Interviewer: The target is the Ubiquitin Mut7-C domain-containing protein from Eubacterium: MNKEDDMHVSIYPRGSLEKYFGFEKETALEVPEDLTVEALFKVIGFEWESCTSFGFAAVNGKRVCINSPLKAGDVVKIYPRISGG

The starting design is a 67-residue minibinder: NLYEKIVKKEFDELFVAFLDYVLDNRSKMSAGEFSRNMRILSRIEKLAEKDAEKALKILKRFFAENQ

The two are predicted to dock like this:
């Protein structure tokens, strides 16, 4: 049982991704400690590499790389690709 | 160089803040206004790939005009 190694993070899809995920609000998750954004996406089954709607992720108002580490209490906002053409 | 990295970081932070502003205020905009704002943000983001300083100046102007 690995509950003591888990941490609390939140995922918050924005814009058109709200419909993709089926929720419009920040949703709390219990995940392993020392998780990266990439690993979080794998845990929730989000296939970001093939999702043409996906643009980028941000944590604490800063754009992050897919390999960026997460810490307890982080809110991972997921933004759609902003199509201008 | 360090100056370009600082400008890029400032751009990214403001871009995310303004994008959140537009998304959070969608109900206060017509569909046309929302679409135009999203299109402008897309073009500013593309400009930032080539000239982050110019993109930041334009982004600051649009952010001020939409408050």
């Amino acid at each position: 049982m690995n509950k003591e190694d888990d941490m609390h993070v939140s995922i918050y899809p924005r814009g058109s991704l709200e419909k993709y995920f089926g929720f419009e609000k920040e949703t709390a998750l219990e995940v392993p400690e020392d998780l990266t954004v990439e690993a979080l996406f794998k845990v929730i089954g989000f296939e970001w590499e093939s999702c043409t709607s996906f643009g980028f992720a941000a944590v604490n108002g800063k754009r992050v790389c897919i390999n960026s580490p997460l810490k307890a209490g982080d809110v991972v906002k997921i933004y759609p690709r902003i199509s201008g053409g | 160089n360090l100056y370009e990295k600082i400008v890029k970081k400032e751009f990214d932070e403001l871009f995310v803040a303004f994008l959140d502003y537009v998304l959070d205020n969608r109900s206060k905009m017509s569909a046309g206004e929302f679409s135009r704002n999203m299109r402008i943000l897309s073009r500013i983001e593309k400009l930032a790939e080539k000239d982050a300083e110019k993109a930041l100046k334009i982004l600051k102007r649009f952010f001020a005009e939409n408050q």

Where does it sit?

Designer: Two binder helices lie against the target's strand residues Phe56, Ala58, Lys77 and Tyr79, and against loops carrying Arg14, Lys62, Arg63 and Ile82. Every structure and every change in binding here is computed, not measured.

Interviewer: With that design as the baseline, take Met38 in helix 2, which rests on the target's Ile82. Summarise what M38L does to binding.

Designer: Predicted binding is unaltered, so the baseline stays. Leucine only grazes Ile82, which suggests this contact contributes little.

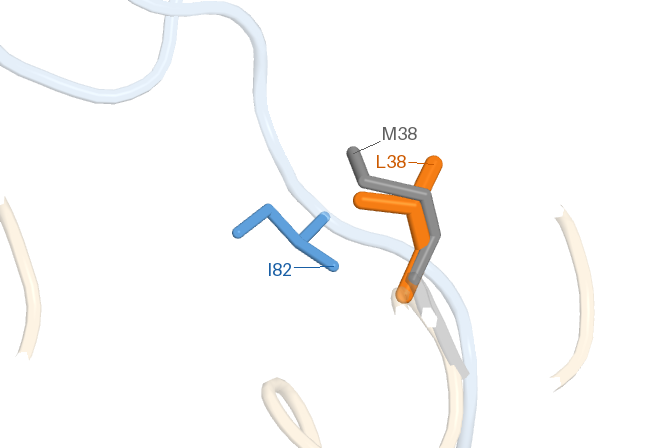
M38L beside the target's Ile82, with the old side chain gray, the new one orange and target residues blue. Dashes in these pictures mark polar contacts in a single prediction; the text counts only contacts that most of the models share.

Interviewer: Binder Arg39 lies against the target's Gly84. If I introduce R39N, does binding go down?

Designer: No, it is predicted to hold steady. Asparagine just brushes the target's Ser83 and Gly84, so a long side chain seems dispensable. Arginine stays.

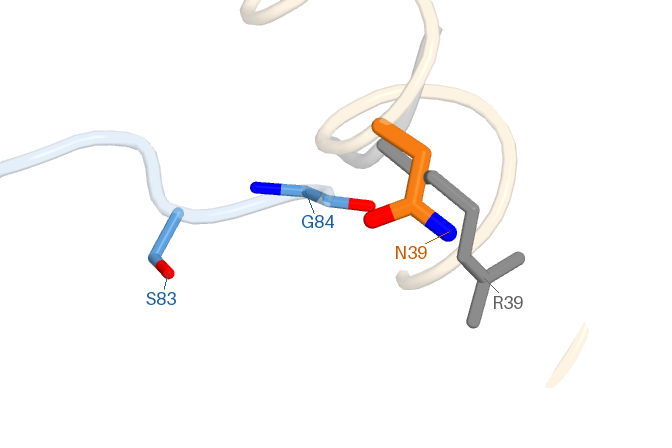
R39N with the target's Ser83 and Gly84.

Interviewer: Leu23, in helix 1, contacts the target's Arg14 and Tyr79. Does L23S enhance affinity?

Designer: No, predicted affinity is greatly diminished, and leucine stays. The binder cannot be placed reliably, so its new contacts are unknown. Small, polar serine probably gives up needed nonpolar surface.

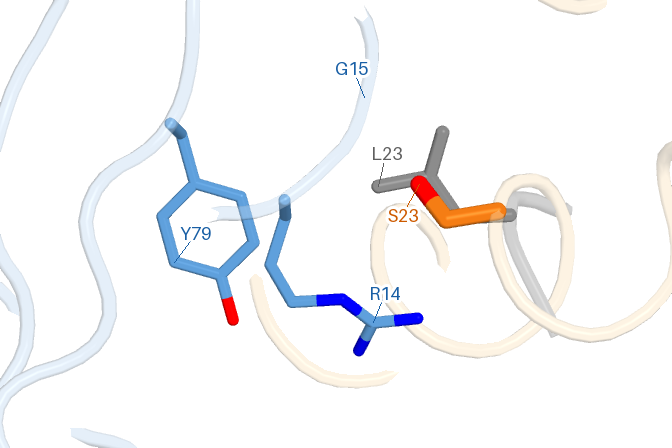
L23S with the target's Arg14, Gly15 and Tyr79.

Interviewer: Binder Phe15 sits against the target's Phe56 and Ile82. What is the consequence of F15M?

Designer: Modelled binding is about the same, and phenylalanine remains. Methionine makes no consistent contact, and binder Val16 loses the target's Arg63. The contacts don't explain why this costs so little.

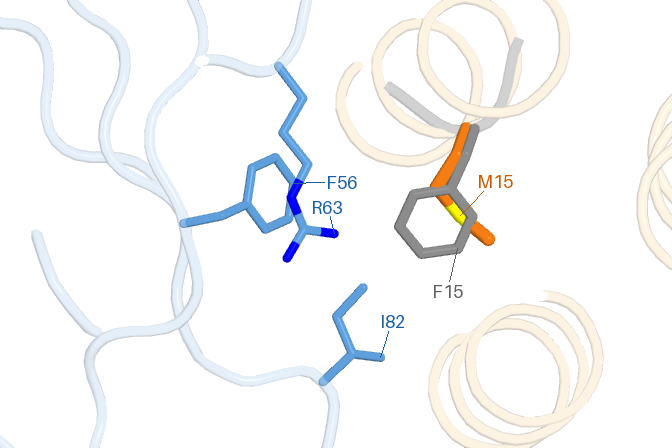
F15M with the target's Phe56, Arg63 and Ile82.

Interviewer: Binder Asp20 forms salt bridges with the target's Arg14 and Lys77, and both touches and hydrogen-bonds to its Tyr79. Does D20E lower binding?

Designer: Yes, it drops in the prediction, so aspartate stays. Glutamate keeps all those interactions and also leans on Lys77, so the contacts give no clear cause. Its extra methylene may make the fit less comfortable.

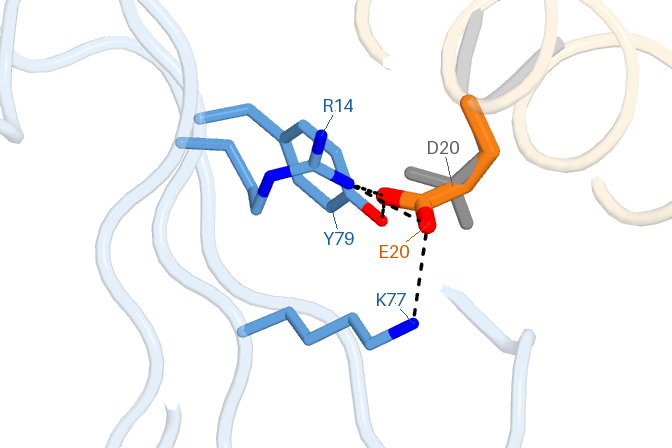
D20E with the target's Arg14, Lys77 and Tyr79.

Interviewer: Val16, in helix 1, touches the target's Phe56, Ala58, Gly61, Arg63 and Tyr79. Does V16P show enhanced affinity over the baseline?

Designer: Yes, predicted affinity is enhanced, and this becomes the baseline. Proline keeps those contacts except Gly61. The target's Arg63 gains packing from binder Phe11 and a backbone-to-backbone hydrogen bond with binder Asp12, though it also comes near the like charge of binder Lys8. Binder Leu23 loses the target's Tyr79. Proline often disrupts helices, but here its compact ring may let the preceding turn settle against the target's loop.

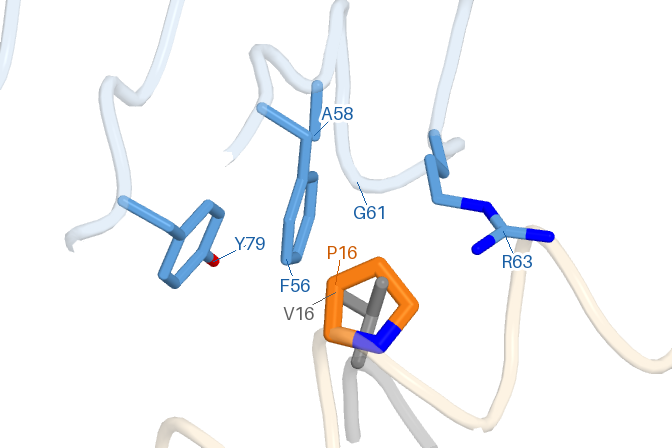
V16P with the target's Phe56, Ala58, Gly61, Arg63 and Tyr79.

Interviewer: Binder Glu13 rests against the target's Lys62. Summarise the effect of E13R.

Designer: No real change in computed binding or in the baseline. Arginine touches Lys62 too, so charge appears unimportant at this position.

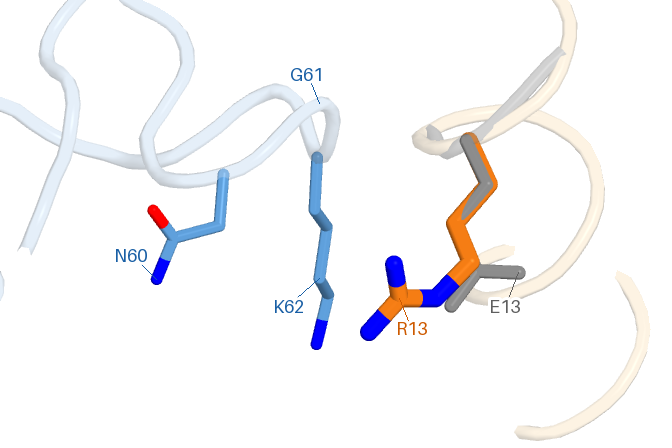
E13R with the target's Asn60, Gly61 and Lys62.

Interviewer: Binder Arg39 now lies along the target's Gly84 and Gly85. Does binding fall with R39K?

Designer: No, it is expected to hold, and arginine stays. Lysine only skims Gly84. As with asparagine, loosening this contact seems to cost little.

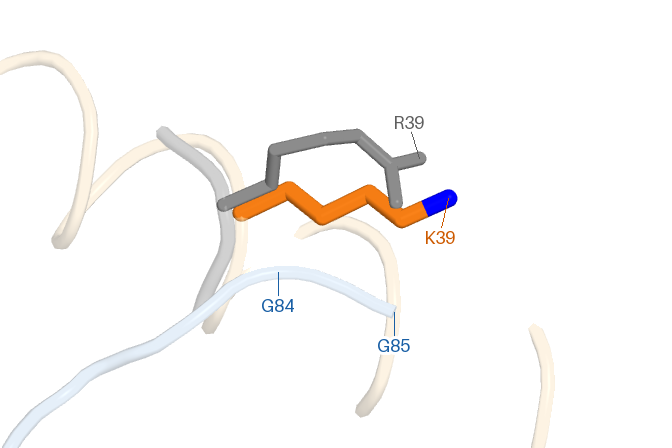
R39K with the target's Gly84 and Gly85.

Interviewer: Binder Asp20 still links the target's Arg14, Lys77 and Tyr79. Does D20I improve affinity?

Designer: No, modelled affinity falls sharply, so the substitution is dropped. Isoleucine meets the target's Phe56 and Tyr79, but its side chain cannot form salt bridges or hydrogen bonds. The binder shifts, losing the Phe11 packing and Asp12 backbone bond to the target's Arg63. Its Leu23 reaches the target's Tyr79 and Pro80, and its Asp24 pairs with Lys77, apparently without making up the loss.

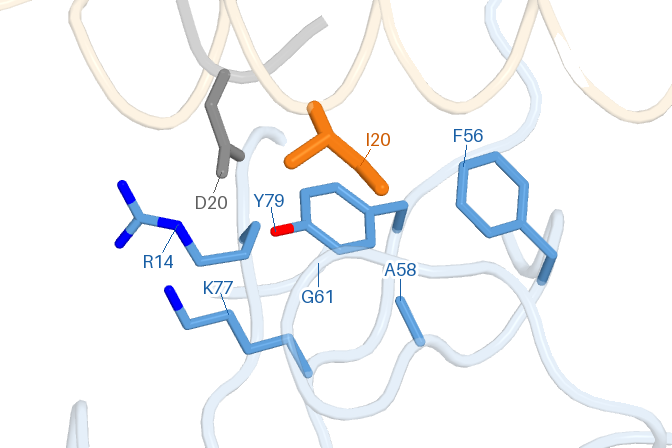
D20I with target residues including Arg14, Phe56, Lys77 and Tyr79.

Interviewer: Ser35, in helix 2, has no stable target contact in this baseline. What does S35H do?

Designer: It leaves predicted binding unaltered. Histidine finds no lasting partner either, which is probably why. Serine stays.

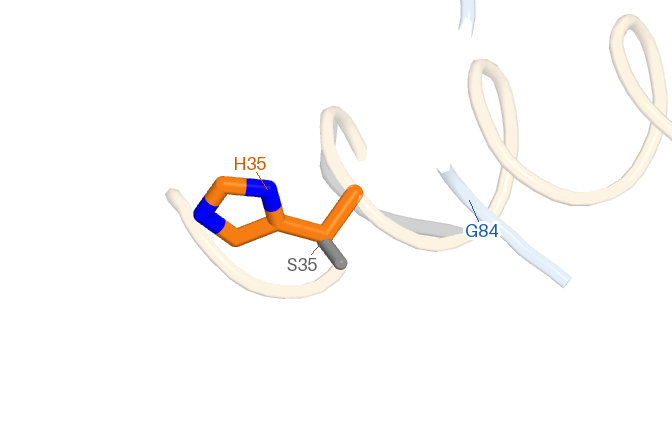
S35H with the target's Gly84.

Interviewer: Binder Pro16 nestles against the target's Phe56, Ala58, Arg63 and Tyr79. If I introduce P16E, does binding go down?

Designer: Yes, predicted binding drops steeply, and proline is kept. Glutamate pairs with the target's Lys77 and hydrogen-bonds to Tyr79, but leaves Phe56, Ala58 and Arg63. Binder Leu23, Met38 and Glu45 gain packing, while the Phe11 contact and Asp12 backbone bond to Arg63 vanish. A charged side chain probably suits this largely nonpolar patch poorly.

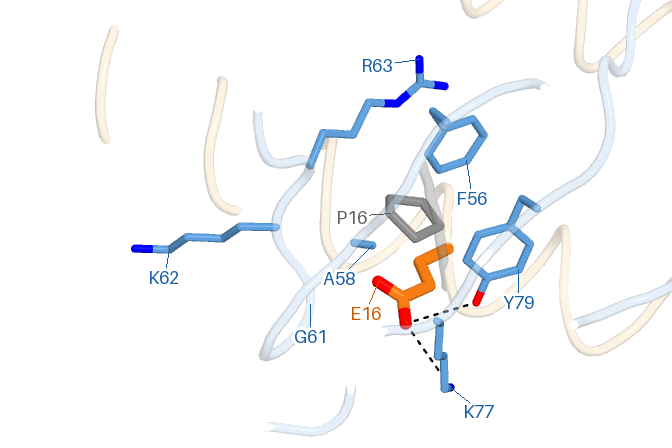
P16E with target residues including Phe56, Ala58, Arg63, Lys77 and Tyr79.

Interviewer: Binder Leu23 currently touches the target's Gly15. Does L23F show enhanced affinity?

Designer: Yes, enhanced in the prediction, so it joins V16P in the baseline. Phenylalanine spans the target's Arg14, Gly15 and Pro80, although binder Pro16 loses the target's Arg63. The broad ring likely covers this surface better, which fits serine's poor showing.

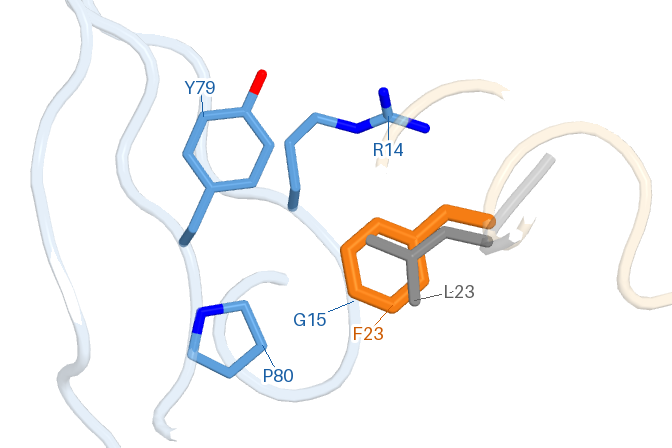
L23F with the target's Arg14, Gly15, Tyr79 and Pro80.

Interviewer: Binder Asp12 holds the target's Arg63 through packing, a salt bridge and the backbone hydrogen bond. Summarise the D12E trial.

Designer: Computed binding is comparable, and aspartate stays. Glutamate keeps those interactions and reaches the target's Lys62, while binder Phe11 loses Arg63. Either acid seems to serve.

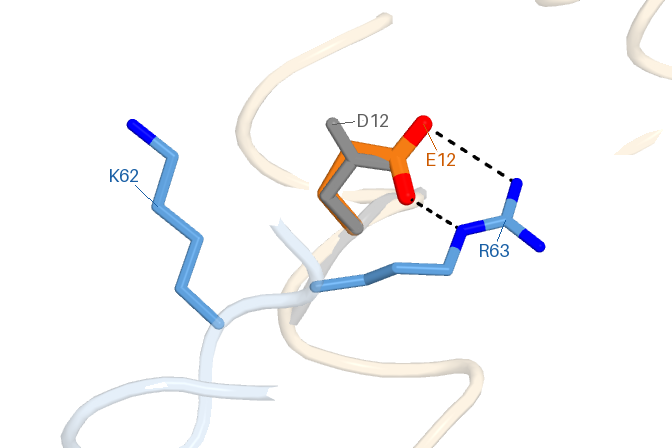
D12E with the target's Lys62 and Arg63.

Interviewer: Back to binder Asp20, among the target's Arg14, Lys77 and Tyr79. Does D20S reduce binding?

Designer: Yes, the predicted loss is large, so aspartate remains. Serine hydrogen-bonds to Arg14 and Tyr79, and the backbone of binder Pro16 gains a bond to Tyr79, but the salt bridges are gone. Polarity apparently cannot replace negative charge here.

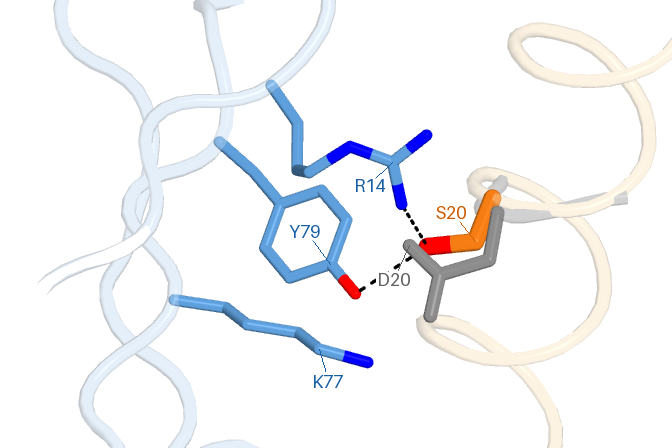
D20S with the target's Arg14, Lys77 and Tyr79.

Interviewer: Binder Phe11 leans on the target's Arg63. Does F11R raise affinity above the baseline?

Designer: No, expected affinity is much diminished, and phenylalanine stays. Arginine finds no stable contact. Binder Asp12 loses its salt bridge to Arg63, and binder Phe15 and Arg39 lose the target's Ile82 and Gly84, respectively. Repulsion from Arg63, or disturbed packing within the binder, could be responsible.

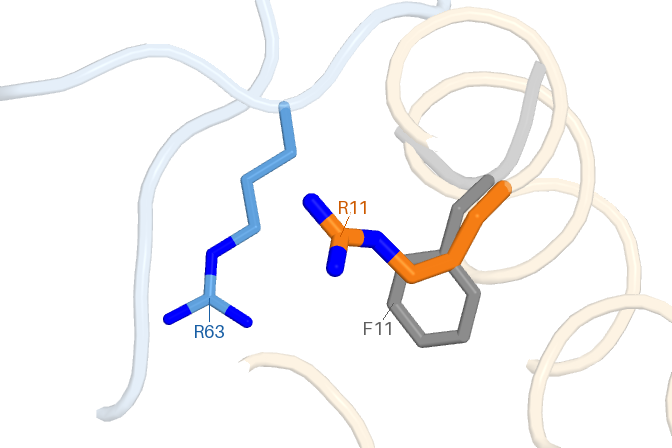
F11R with the target's Arg63.

Interviewer: Binder Lys9 only grazes the target's Lys62. What follows from K9E?

Designer: Unaltered binding is predicted, so lysine stays. Glutamate also makes only glancing contact, probably too little for the opposite charge to help.

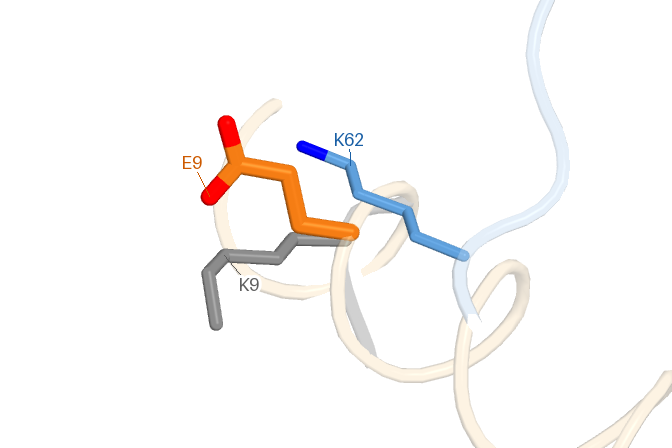
K9E with the target's Lys62.

Interviewer: Binder Pro16 now sits on the target's Phe56, Ala58 and Tyr79. Does binding go down with P16I?

Designer: Yes, modelled binding drops, and proline stays. Isoleucine loses Ala58 while adding the target's Gly61, Lys62 and Arg63, and binder Phe23 gains Tyr79. But Arg63 loses binder Phe11 and its backbone bond and salt bridge with binder Asp12, while binder Lys9 nears the like-charged Lys62. Valine and glutamate also lack that backbone bond, suggesting that proline helps by positioning its neighbours.

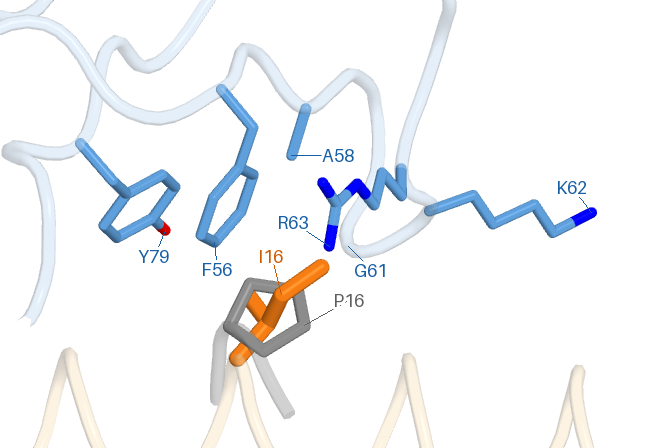
P16I with the target's Phe56, Ala58, Gly61, Lys62, Arg63 and Tyr79.

Interviewer: Which design is best overall?

Designer: The one carrying V16P and L23F, which has a confidently modelled interface and is predicted to bind far better than the start. Its sequence is: NLYEKIVKKEFDELFPAFLDYVFDNRSKMSAGEFSRNMRILSRIEKLAEKDAEKALKILKRFFAENQ

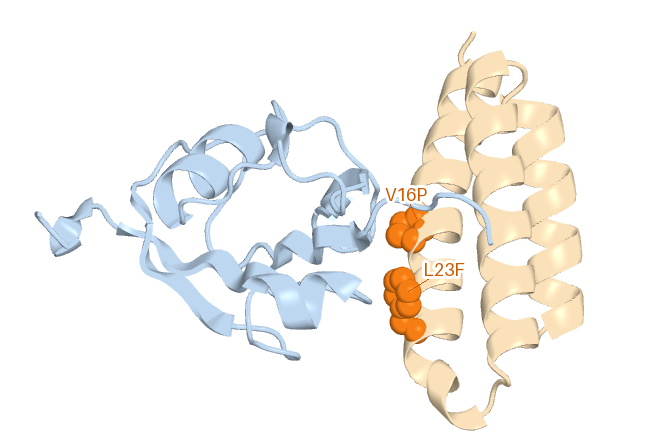
The final complex, with the target pale blue, the binder pale orange and the V16P and L23F side chains as orange spheres.

Interviewer: What does this target want from a binder?

Designer: The predictions favor an interface carried by helix 1. They favor proline at 16 against the target's Phe56, Ala58 and Tyr79, and a large nonpolar ring at 23 over its Arg14, Gly15 and Pro80. Position 20 calls for aspartate, a short acid pairing with the target's Arg14 and Lys77. Beside the target's Arg63, phenylalanine suits position 11 and either acid suits 12.

Binder Leu19, Asp24, Ser42 and Glu45 also make contacts but are untested, while positions 9, 13, 15, 35, 38 and 39 tolerate the substitutions tried. The predictions argue against lengthening or neutralising the acid at 20, serine at 23, glutamate or isoleucine at 16, and arginine at 11.